# Reviewing minibinder mutations against a septum formation initiator family protein

The target was a septum formation initiator family protein, and the sequence used may represent one domain of it. Its binding site was mainly helical, with a patch of nonpolar side chains bordered by charged residues and nearby loops.

Target sequence: MTETPQPSADVPTPADLETLSRQLGRPVRDVVAIPARCVCGNPLVAATAPRLASGTPFPTTFYLTHPVITSAVSRLEAAGLMAEMNDRLAADPELAGAYRRAHEAYLAAREEIGRRAGTGPVPEIDGVSAGGMPTRVKCLHVLVGQSLALGHGVNPLGDEAIAGISAWWTPEACYCDGAWDTEGEAPDRDLSRHGPQGLPAMTGRPAPLRRTDSAEGTAEGTAGSSAEREDAAGEDRA

Starting design, an 81-residue minibinder: MLSERTRELIRKALKEDLDEIRRRVRSRRGGITEEDERKIDEIAEKVQAEIERLDVVDKLDKIFIRVFVHGLVDRFDAELK

In silico complex, binder last:
């Protein structure tokens, strides 16, 4: 609590990096911070340098890594929440204003993570959208990642999505048990993460809700969260 | 987004019927059957419809009611495995 402000609480340990790699199904690199954690201490969000060690620009600063959360958020997308949110953004100037401020906060956080990482300027992604901000919702996972990383009240649509997944996950409890493979060898090599664009994008729209679909049953689809399925990994997360 | 009162109503409405299915499945070999899955679906549909009628509901509330009911049923189904 009284540590030097912020960095010591969110600095990744080797155990954190192993857990992140298991959550994502591949080795992680260029993780600067873990701005959000489960009550048990496991990561929920990784903050990645805006220029990877490879030199590749990377616009997705806050990457949601917890499979229970990513699967539940995908269920909200399948239920049509993004279309509903886009309708409200078009109709509600106050919400649109708050969402634009969330975009500005995201860009400011990206620059701060870059300073912590020592990356220097990254003009290739200057102003580049995350999750469709400031005018659209294209990926709820990005918005949730921001809300978890920066706290309630920064992204109102990310906050809404977090409240909407409470049947699967709540911030007051731990849902890590069984959520990823803790028994096998941690991933120690997977160069697909180092493709031309860096971390993989979460891709794909989940199937419409069905009773037999479980968050666990589709969790392997989120293992590509460091892959670049979308173009620049930060702009989609539909 | 759903109020805590609405979430609690959904939990209570699901609990009695789902607990009965749990007891039946646990008392026999072979795990969950297609008949059990059909009954679980019927319970979920019933509870969803009941809650939608009790509250003043706009499109957003219907989305969250549906997601929450399915989330609780998904957790129930996972527990039976």
């Amino acid at each position: 609590m009284t540590e030097t402000p912020q960095p010591s609480a969110d600095v990744p340990t080797p155990a954190d990096l192993e857990t992140l790699s298991r959550q994502l199904g591949r080795p992680v690199r260029d993780v600067v911070a873990i701005p959000a954690r489960c009550v048990c201490g496991n990561p929920l969000v990784a903050a990645t340098a805006p220029r990877l060690a490879s030199g590749t620009p990377f616009p997705t600063t806050f990457y949601l890594t917890h499979p229970v959360i990513t699967s539940a958020v995908s269920r909200l997308e399948a239920a049509g929440l993004m279309a509903e949110m886009n309708d409200r953004l078009a109709a509600d100037p106050e919400l649109a204003g708050a969402y634009r401020r969330a975009h500005e906060a995201y860009l400011a956080a990206r620059e701060e993570i870059g300073r912590r990482a020592g990356t220097g300027p990254v003009p290739e992604i200057d102003g580049v959208s995350a999750g469709g901000m400031p005018t659209r919702v294209k990926c709820l996972h990005v918005l949730v990642g921001q809300s978890l990383a920066l706290g309630h009240g920064v992204n109102p649509l990310g906050d809404e999505a977090i409240a909407g997944i409470s049947a699967w996950w709540t911030p007051e409890a731990c849902y890590c048990d069984g959520a990823w493979d803790t028994e096998g060898e941690a991933p120690d090599r997977d160069l697909s993460r180092h493709g031309p664009q860096g971390l993989p994008a979460m891709t794909g729209r989940p199937a419409p809700l069905r009773r037999t679909d479980s968050a666990e049953g589709t969790a392997e689809g989120t293992a590509g969260s460091s892959a670049e399925r979308e173009d620049a990994a930060g702009e989609d997360r539909a | 987004m759903l109020s805590e009162r609405t979430r609690e109503l959904i939990r209570k409405a699901l609990k009695e019927d789902l607990d009965e299915i749990r007891r039946r499945v646990r008392s026999r070999r072979g795990g969950i059957t297609e008949e059990d899955e059909r009954k679980i679906d019927e319970i979920a549909e019933k509870v969803q419809a009941e809650i939608e009628r009790l509250d003043v509901v706009d499109k957003l509330d219907k989305i969250f009611i549906r997601v929450f009911v399915h989330g609780l049923v998904d957790r129930f189904d996972a527990e039976l495995k």

All structures and binding effects described here were computed, and experiments would be needed to confirm them.

The starting binder met the target mostly through its third helix. Binder F64 lay against target L76, L81, E160 and G164, binder V67 against L76 and W168, and binder F68 and L72 against A167. Binder K59, L60 and I63 gathered around target E84, while binder D74 paired with target R75 farther along the helix. Each trial was made from, and compared with, the template, meaning the highest-ranked design at that point.

## Trial 1: D74->W

The mutation D74->W, in binder helix 3, was predicted to impair binding. The aspartate had formed a salt bridge with target R75, and no reliable pose was obtained with tryptophan. A bulky, neutral ring cannot supply the charge that pairs with arginine, which was a plausible cause of the loss. The starting design remained the template.

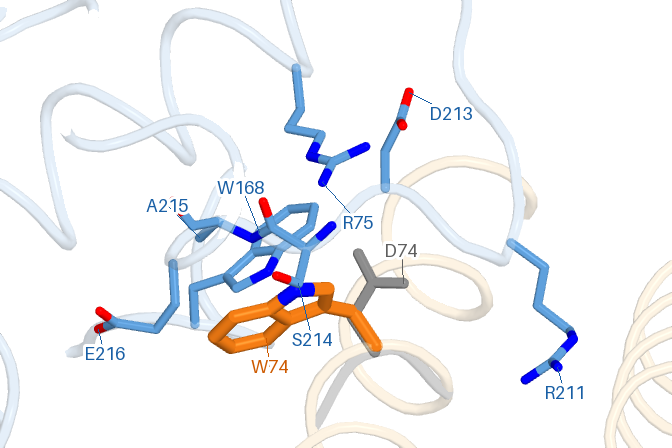
D74->W is overlaid on the template's pose, with the old side chain in gray, the new one in orange and target residues, including R75, W168 and R211, in blue. Each close-up shows one of several predicted models, with close polar atoms joined by dashes; only those that persist from model to model count as bonds in the text.

## Trial 2: V67->W

In the middle of helix 3, V67->W was expected to reduce affinity sharply. Valine had rested against target L76 and W168, whereas the variant could not be placed on the target with confidence. Both side chains are hydrophobic, so size was the likelier problem: a space suited to valine may have had no room for an indole ring. The mutation was dropped.

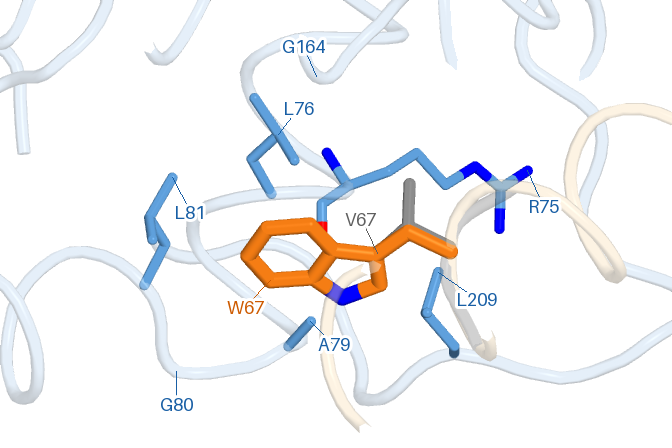
V67->W is shown on the template's pose near target L76, A79, L81 and G164.

## Trial 3: L60->N

L60->N, near the start of helix 3, was computed to be strongly unfavorable. Leucine had lain against target E84, and the asparagine variant had no dependable binding mode. Although glutamate ends in a charge, its methylene groups offer a nonpolar surface, which a shorter, polar side chain would probably cover poorly. The template kept L60.

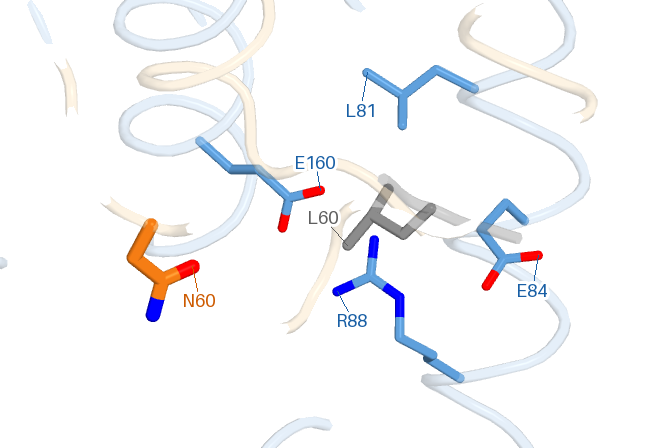
L60->N is superimposed on the template's pose beside target L81, E84, R88 and E160.

## Trial 4: R23->E

Predicted binding was greatly reduced by R23->E in helix 1. The arginine had made no persistent contact with the target, yet the variant's placement became uncertain, so direct contacts did not explain the result. The charge reversal might have disturbed the binder's own fold or its electrostatic match with an acid-rich target. It was not carried forward.

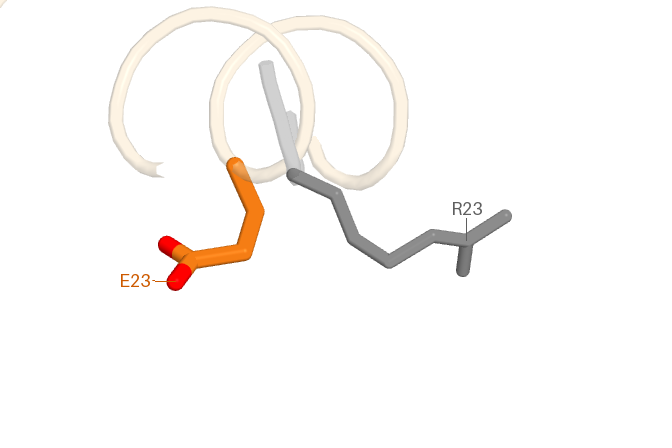
R23->E is shown on the template's pose, with no target residue near enough to draw.

## Trial 5: L60->V and D74->V

Together, L60->V and D74->V were predicted to impair binding severely. In the template, these helix 3 residues had provided packing against target E84 and a salt bridge to target R75, respectively. The variant yielded no trustworthy complex. Valine shortened the first side chain and removed the charge from the second, and its branching next to the backbone is generally a poor fit for helices. The share of each mutation could not be separated, and neither was kept.

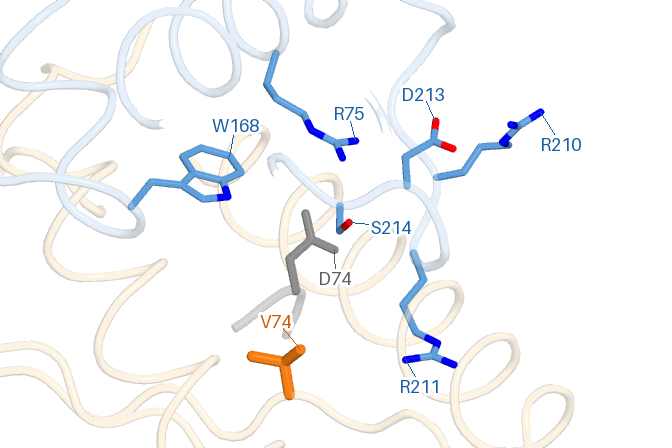
D74->V is overlaid on the template's pose near target R75, W168, R210 and R211.

## Trial 6: L60->E and I63->H

The pair L60->E and I63->H was computed to be highly unfavorable. The original residues, about one turn apart on helix 3, had both leaned on target E84, and their replacement left the pose unresolved. A glutamate at binder position 60 could have repelled E84, while histidine offered a more polar surface than isoleucine. Either or both may have mattered, and the template was unchanged.

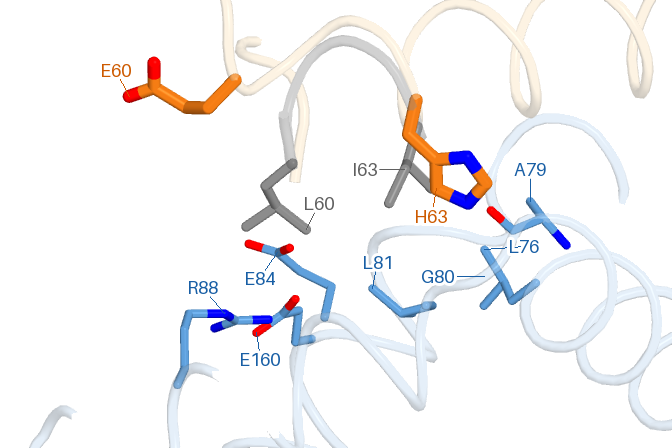
L60->E and I63->H are shown on the template's pose with target residues including L81, E84 and R88.

## Trial 7: K59->F and F64->Y

Combining K59->F with F64->Y in helix 3 was expected to reduce affinity greatly. Binder K59 had formed a salt bridge with target E84, and binder F64 had nestled among target L76, L81, E160 and G164. No convincing pose emerged for the variant. The first mutation removed a charge partner, and the second added a hydroxyl where there may have been neither space nor a hydrogen-bond partner. Neither explanation was tested alone, and both mutations were set aside.

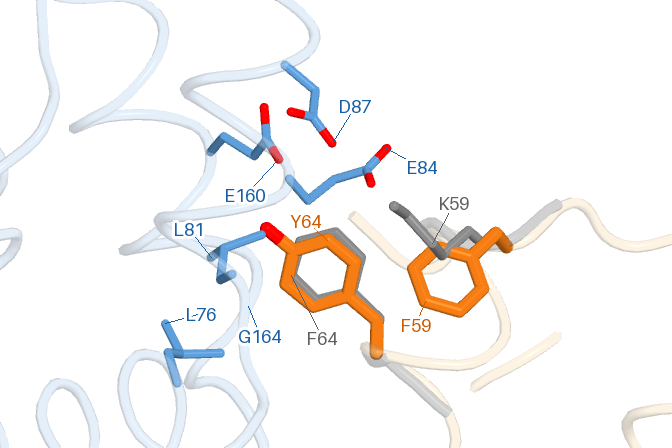
K59->F and F64->Y are superimposed on the template's pose among target L76, L81, E84, D87, E160 and G164.

## Trial 8: D77->E

D77->E, late in helix 3, was predicted to impair binding. The aspartate had no lasting target contact, and the glutamate variant could not be positioned reliably. The mutation preserved the charge and added only a methylene group, and the contacts offered no reason for the loss. D77 was retained.

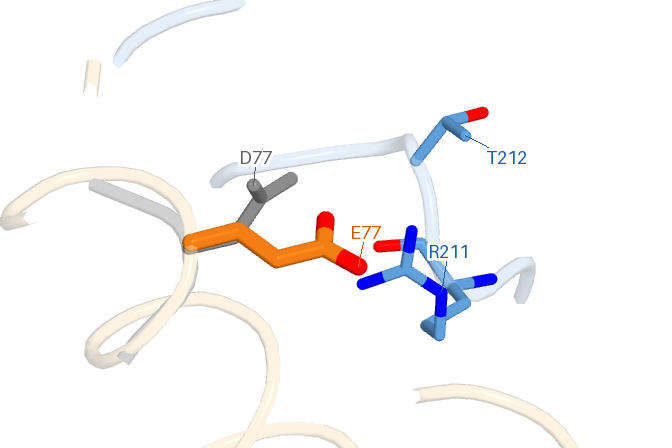
D77->E is shown on the template's pose near target R211 and T212.

## Trial 9: K59->A

With K59->A, predicted binding was reduced. The lysine, early in helix 3, had both lain against target E84 and paired with its charge, while the alanine variant's pose was uncertain. A methyl group has neither the reach nor the charge of lysine, which suggested that a long, basic side chain suited this acidic edge of the site. The starting design was still the template.

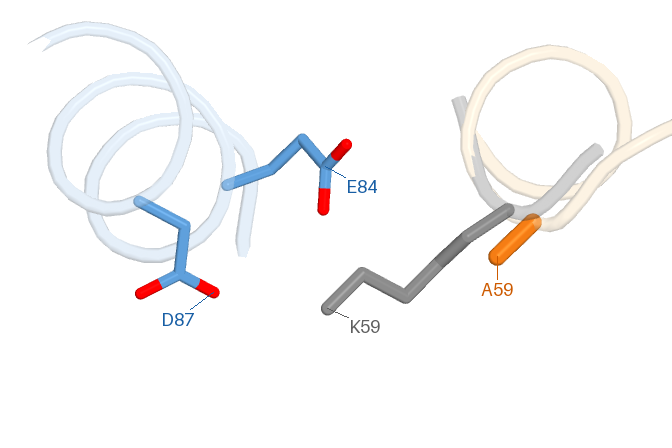
K59->A is overlaid on the template's pose beside target E84 and D87.

## Trial 10: R7->K

R7->K, in helix 1, was predicted to improve binding. Arginine had only grazed target S166, whereas lysine formed a hydrogen bond with it. Since the positive charge was conserved, the gain probably reflected geometry, with the lysine amine better placed to meet the serine than the broad guanidinium group had been. This variant became the template.

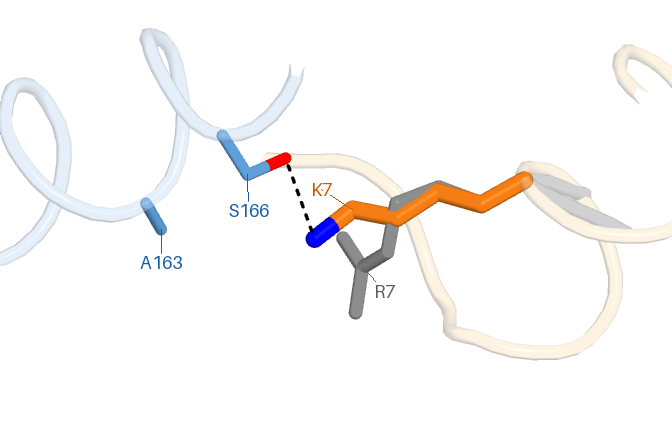
R7->K is shown near target A163 and S166, with the previous binder overlaid on the new pose.

## Trial 11: D74->E

The helix 3 mutation D74->E was expected to enhance affinity. Glutamate preserved the salt bridge to target R75 and also hydrogen-bonded to and rested against target W168, as the binder shifted on the site. Its extra methylene group apparently let one acidic side chain reach both partners. This reading also fitted the predicted losses in the variants with neutral tryptophan or valine here. E74 joined K7 in the template.

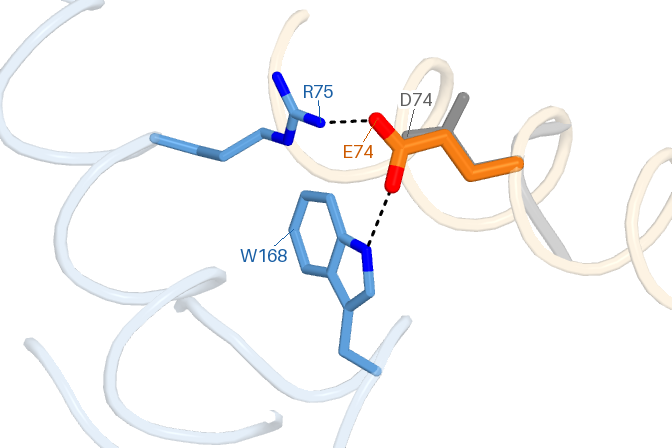
D74->E is shown with target R75 and W168, with the previous binder superimposed on the new pose.

## Trial 12: D55->V

In helix 2, D55->V was computed to be favorable. Neither aspartate nor valine made a consistent contact with the target, so the interface gave no direct explanation. Removing a negative charge or altering the binder's local structure might have helped indirectly. V55 was carried forward with K7 and E74.

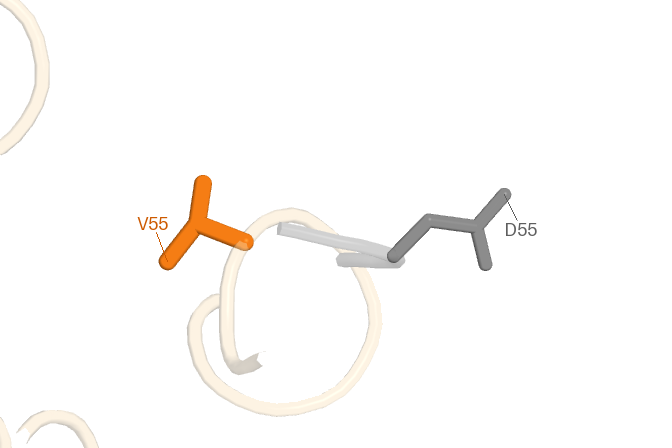
D55->V is shown with the previous binder overlaid on the new pose and no target residue within drawing range.

## Trial 13: I40->L and V57->A

Predicted binding was improved by I40->L in helix 2 together with V57->A in the loop before helix 3. Neither position engaged the target steadily before or after, but the pose shifted and binder K59 gained a salt bridge with target D87. Changed packing within the binder may have adjusted how helix 3 was presented, although neither mutation could be credited alone. Both entered the template.

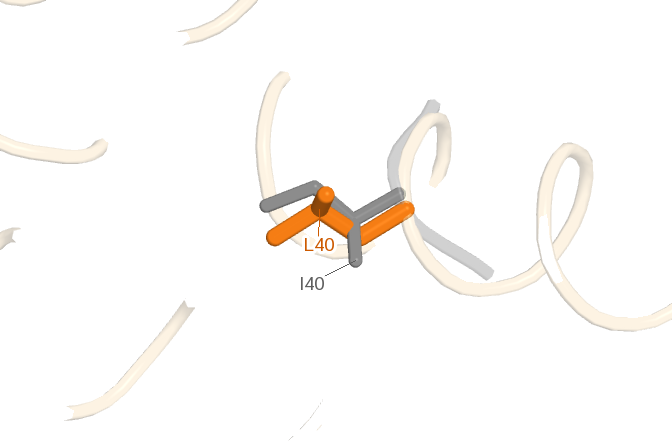
I40->L is shown with the previous binder laid over the new pose and no target residue close enough to appear.

## Trial 14: V67->N and H70->N

V67->N and H70->N, both in helix 3, were together predicted to impair binding severely. In the template, binder V67 had contacted target L76 and W168, and binder H70 had lain against L209 in a target loop. The double mutant had no well-defined pose. Small polar amides were probably poor partners for these hydrophobic side chains, though the loss could not be assigned to one position. The template kept V67 and H70.

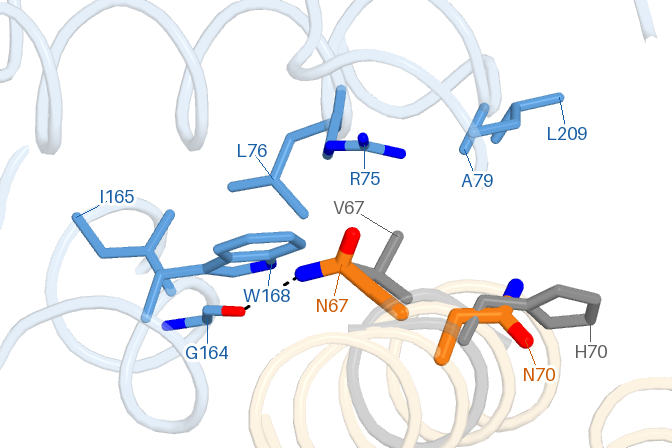
V67->N and H70->N are shown with target residues including L76, W168 and L209.

## Trial 15: R66->F

R66->F, in helix 3, was computed to be unfavorable. The arginine had hydrogen-bonded to the backbone of target A79 in the starting design but had no stable target contact in the current template. Phenylalanine settled against A79, and the pose shifted. The new contact did not account for the loss, which might have come from the shift or from the missing positive charge. R66 stayed in the template.

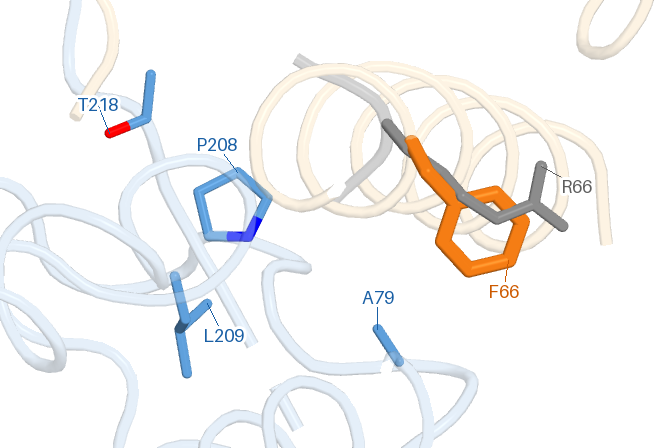
R66->F is shown near target A79, P208, L209 and T218.

## Trial 16: I63->F and G71->S

The helix 3 pair I63->F and G71->S was expected to reduce affinity sharply. Binder I63 had fitted against target L81 and E84, while binder G71 had lightly brushed target A167 and W168. The variant could not be placed with any certainty. Both mutations added bulk facing the target, so crowding at either position was a reasonable inference. Neither was adopted.

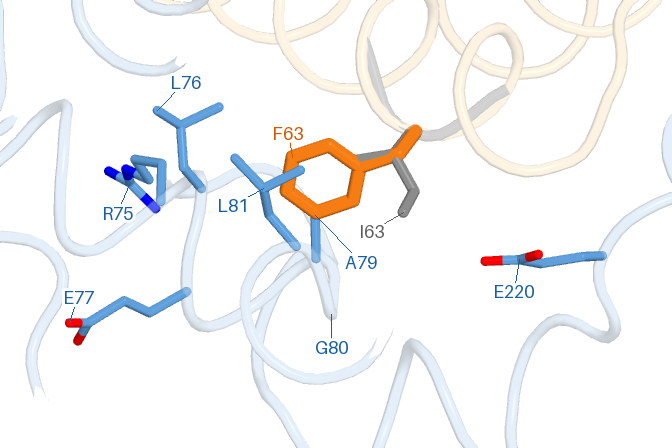
I63->F is overlaid on the template's pose near target L76, A79, G80 and L81.

## The design with R7->K, I40->L, D55->V, V57->A and D74->E

The best design overall was the template established in trial 13. Its predicted binding was greatly improved over that of the starting design, and its interface was modelled with confidence.

Final sequence: MLSERTKELIRKALKEDLDEIRRRVRSRRGGITEEDERKLDEIAEKVQAEIERLVVADKLDKIFIRVFVHGLVERFDAELK

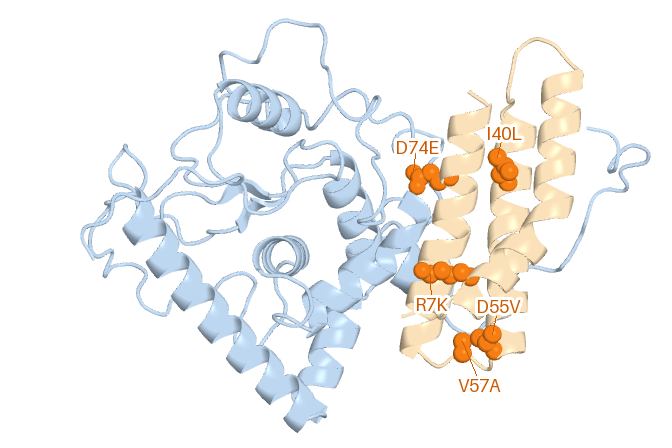
The whole final complex is shown with the target in pale blue, the binder in pale orange and the side chains that differ from the start as orange spheres.

## What the predictions favored against this target

The predictions favored a binder helix with a closely fitted nonpolar face. At its center, binder F64 contacted target L76, L81, E160 and G164, and the compact V67 met target L76 and W168. Aliphatic side chains suited binder positions 60 and 63, where leucine lay against target E84 and R88 and isoleucine against target L81 and E84. Binder H70 reached target L209. Binder M1, F68, L72 and R75 completed the interface along target A163, S166, A167 and W168, but were never varied, so their preferences remained untested.

Around that face, the predictions favored polar side chains with suitable charge and reach: lysine at binder position 59 beside target E84 and D87, glutamate at 74 for target R75 and W168, and lysine at 7 for target S166. Away from the interface, they favored binder V55 and the combination of L40 with A57.

The clearest changes to avoid in the binder were a bulky ring at 67, a short polar residue at 60 and loss of charge at 59 or 74. Paired mutations also argued, less directly, against added bulk at 63, 64 or 71 and against a more polar contact face. R23->E, R66->F and D77->E were all computed to be unfavorable, so a residue without a persistent target contact was not necessarily free to change.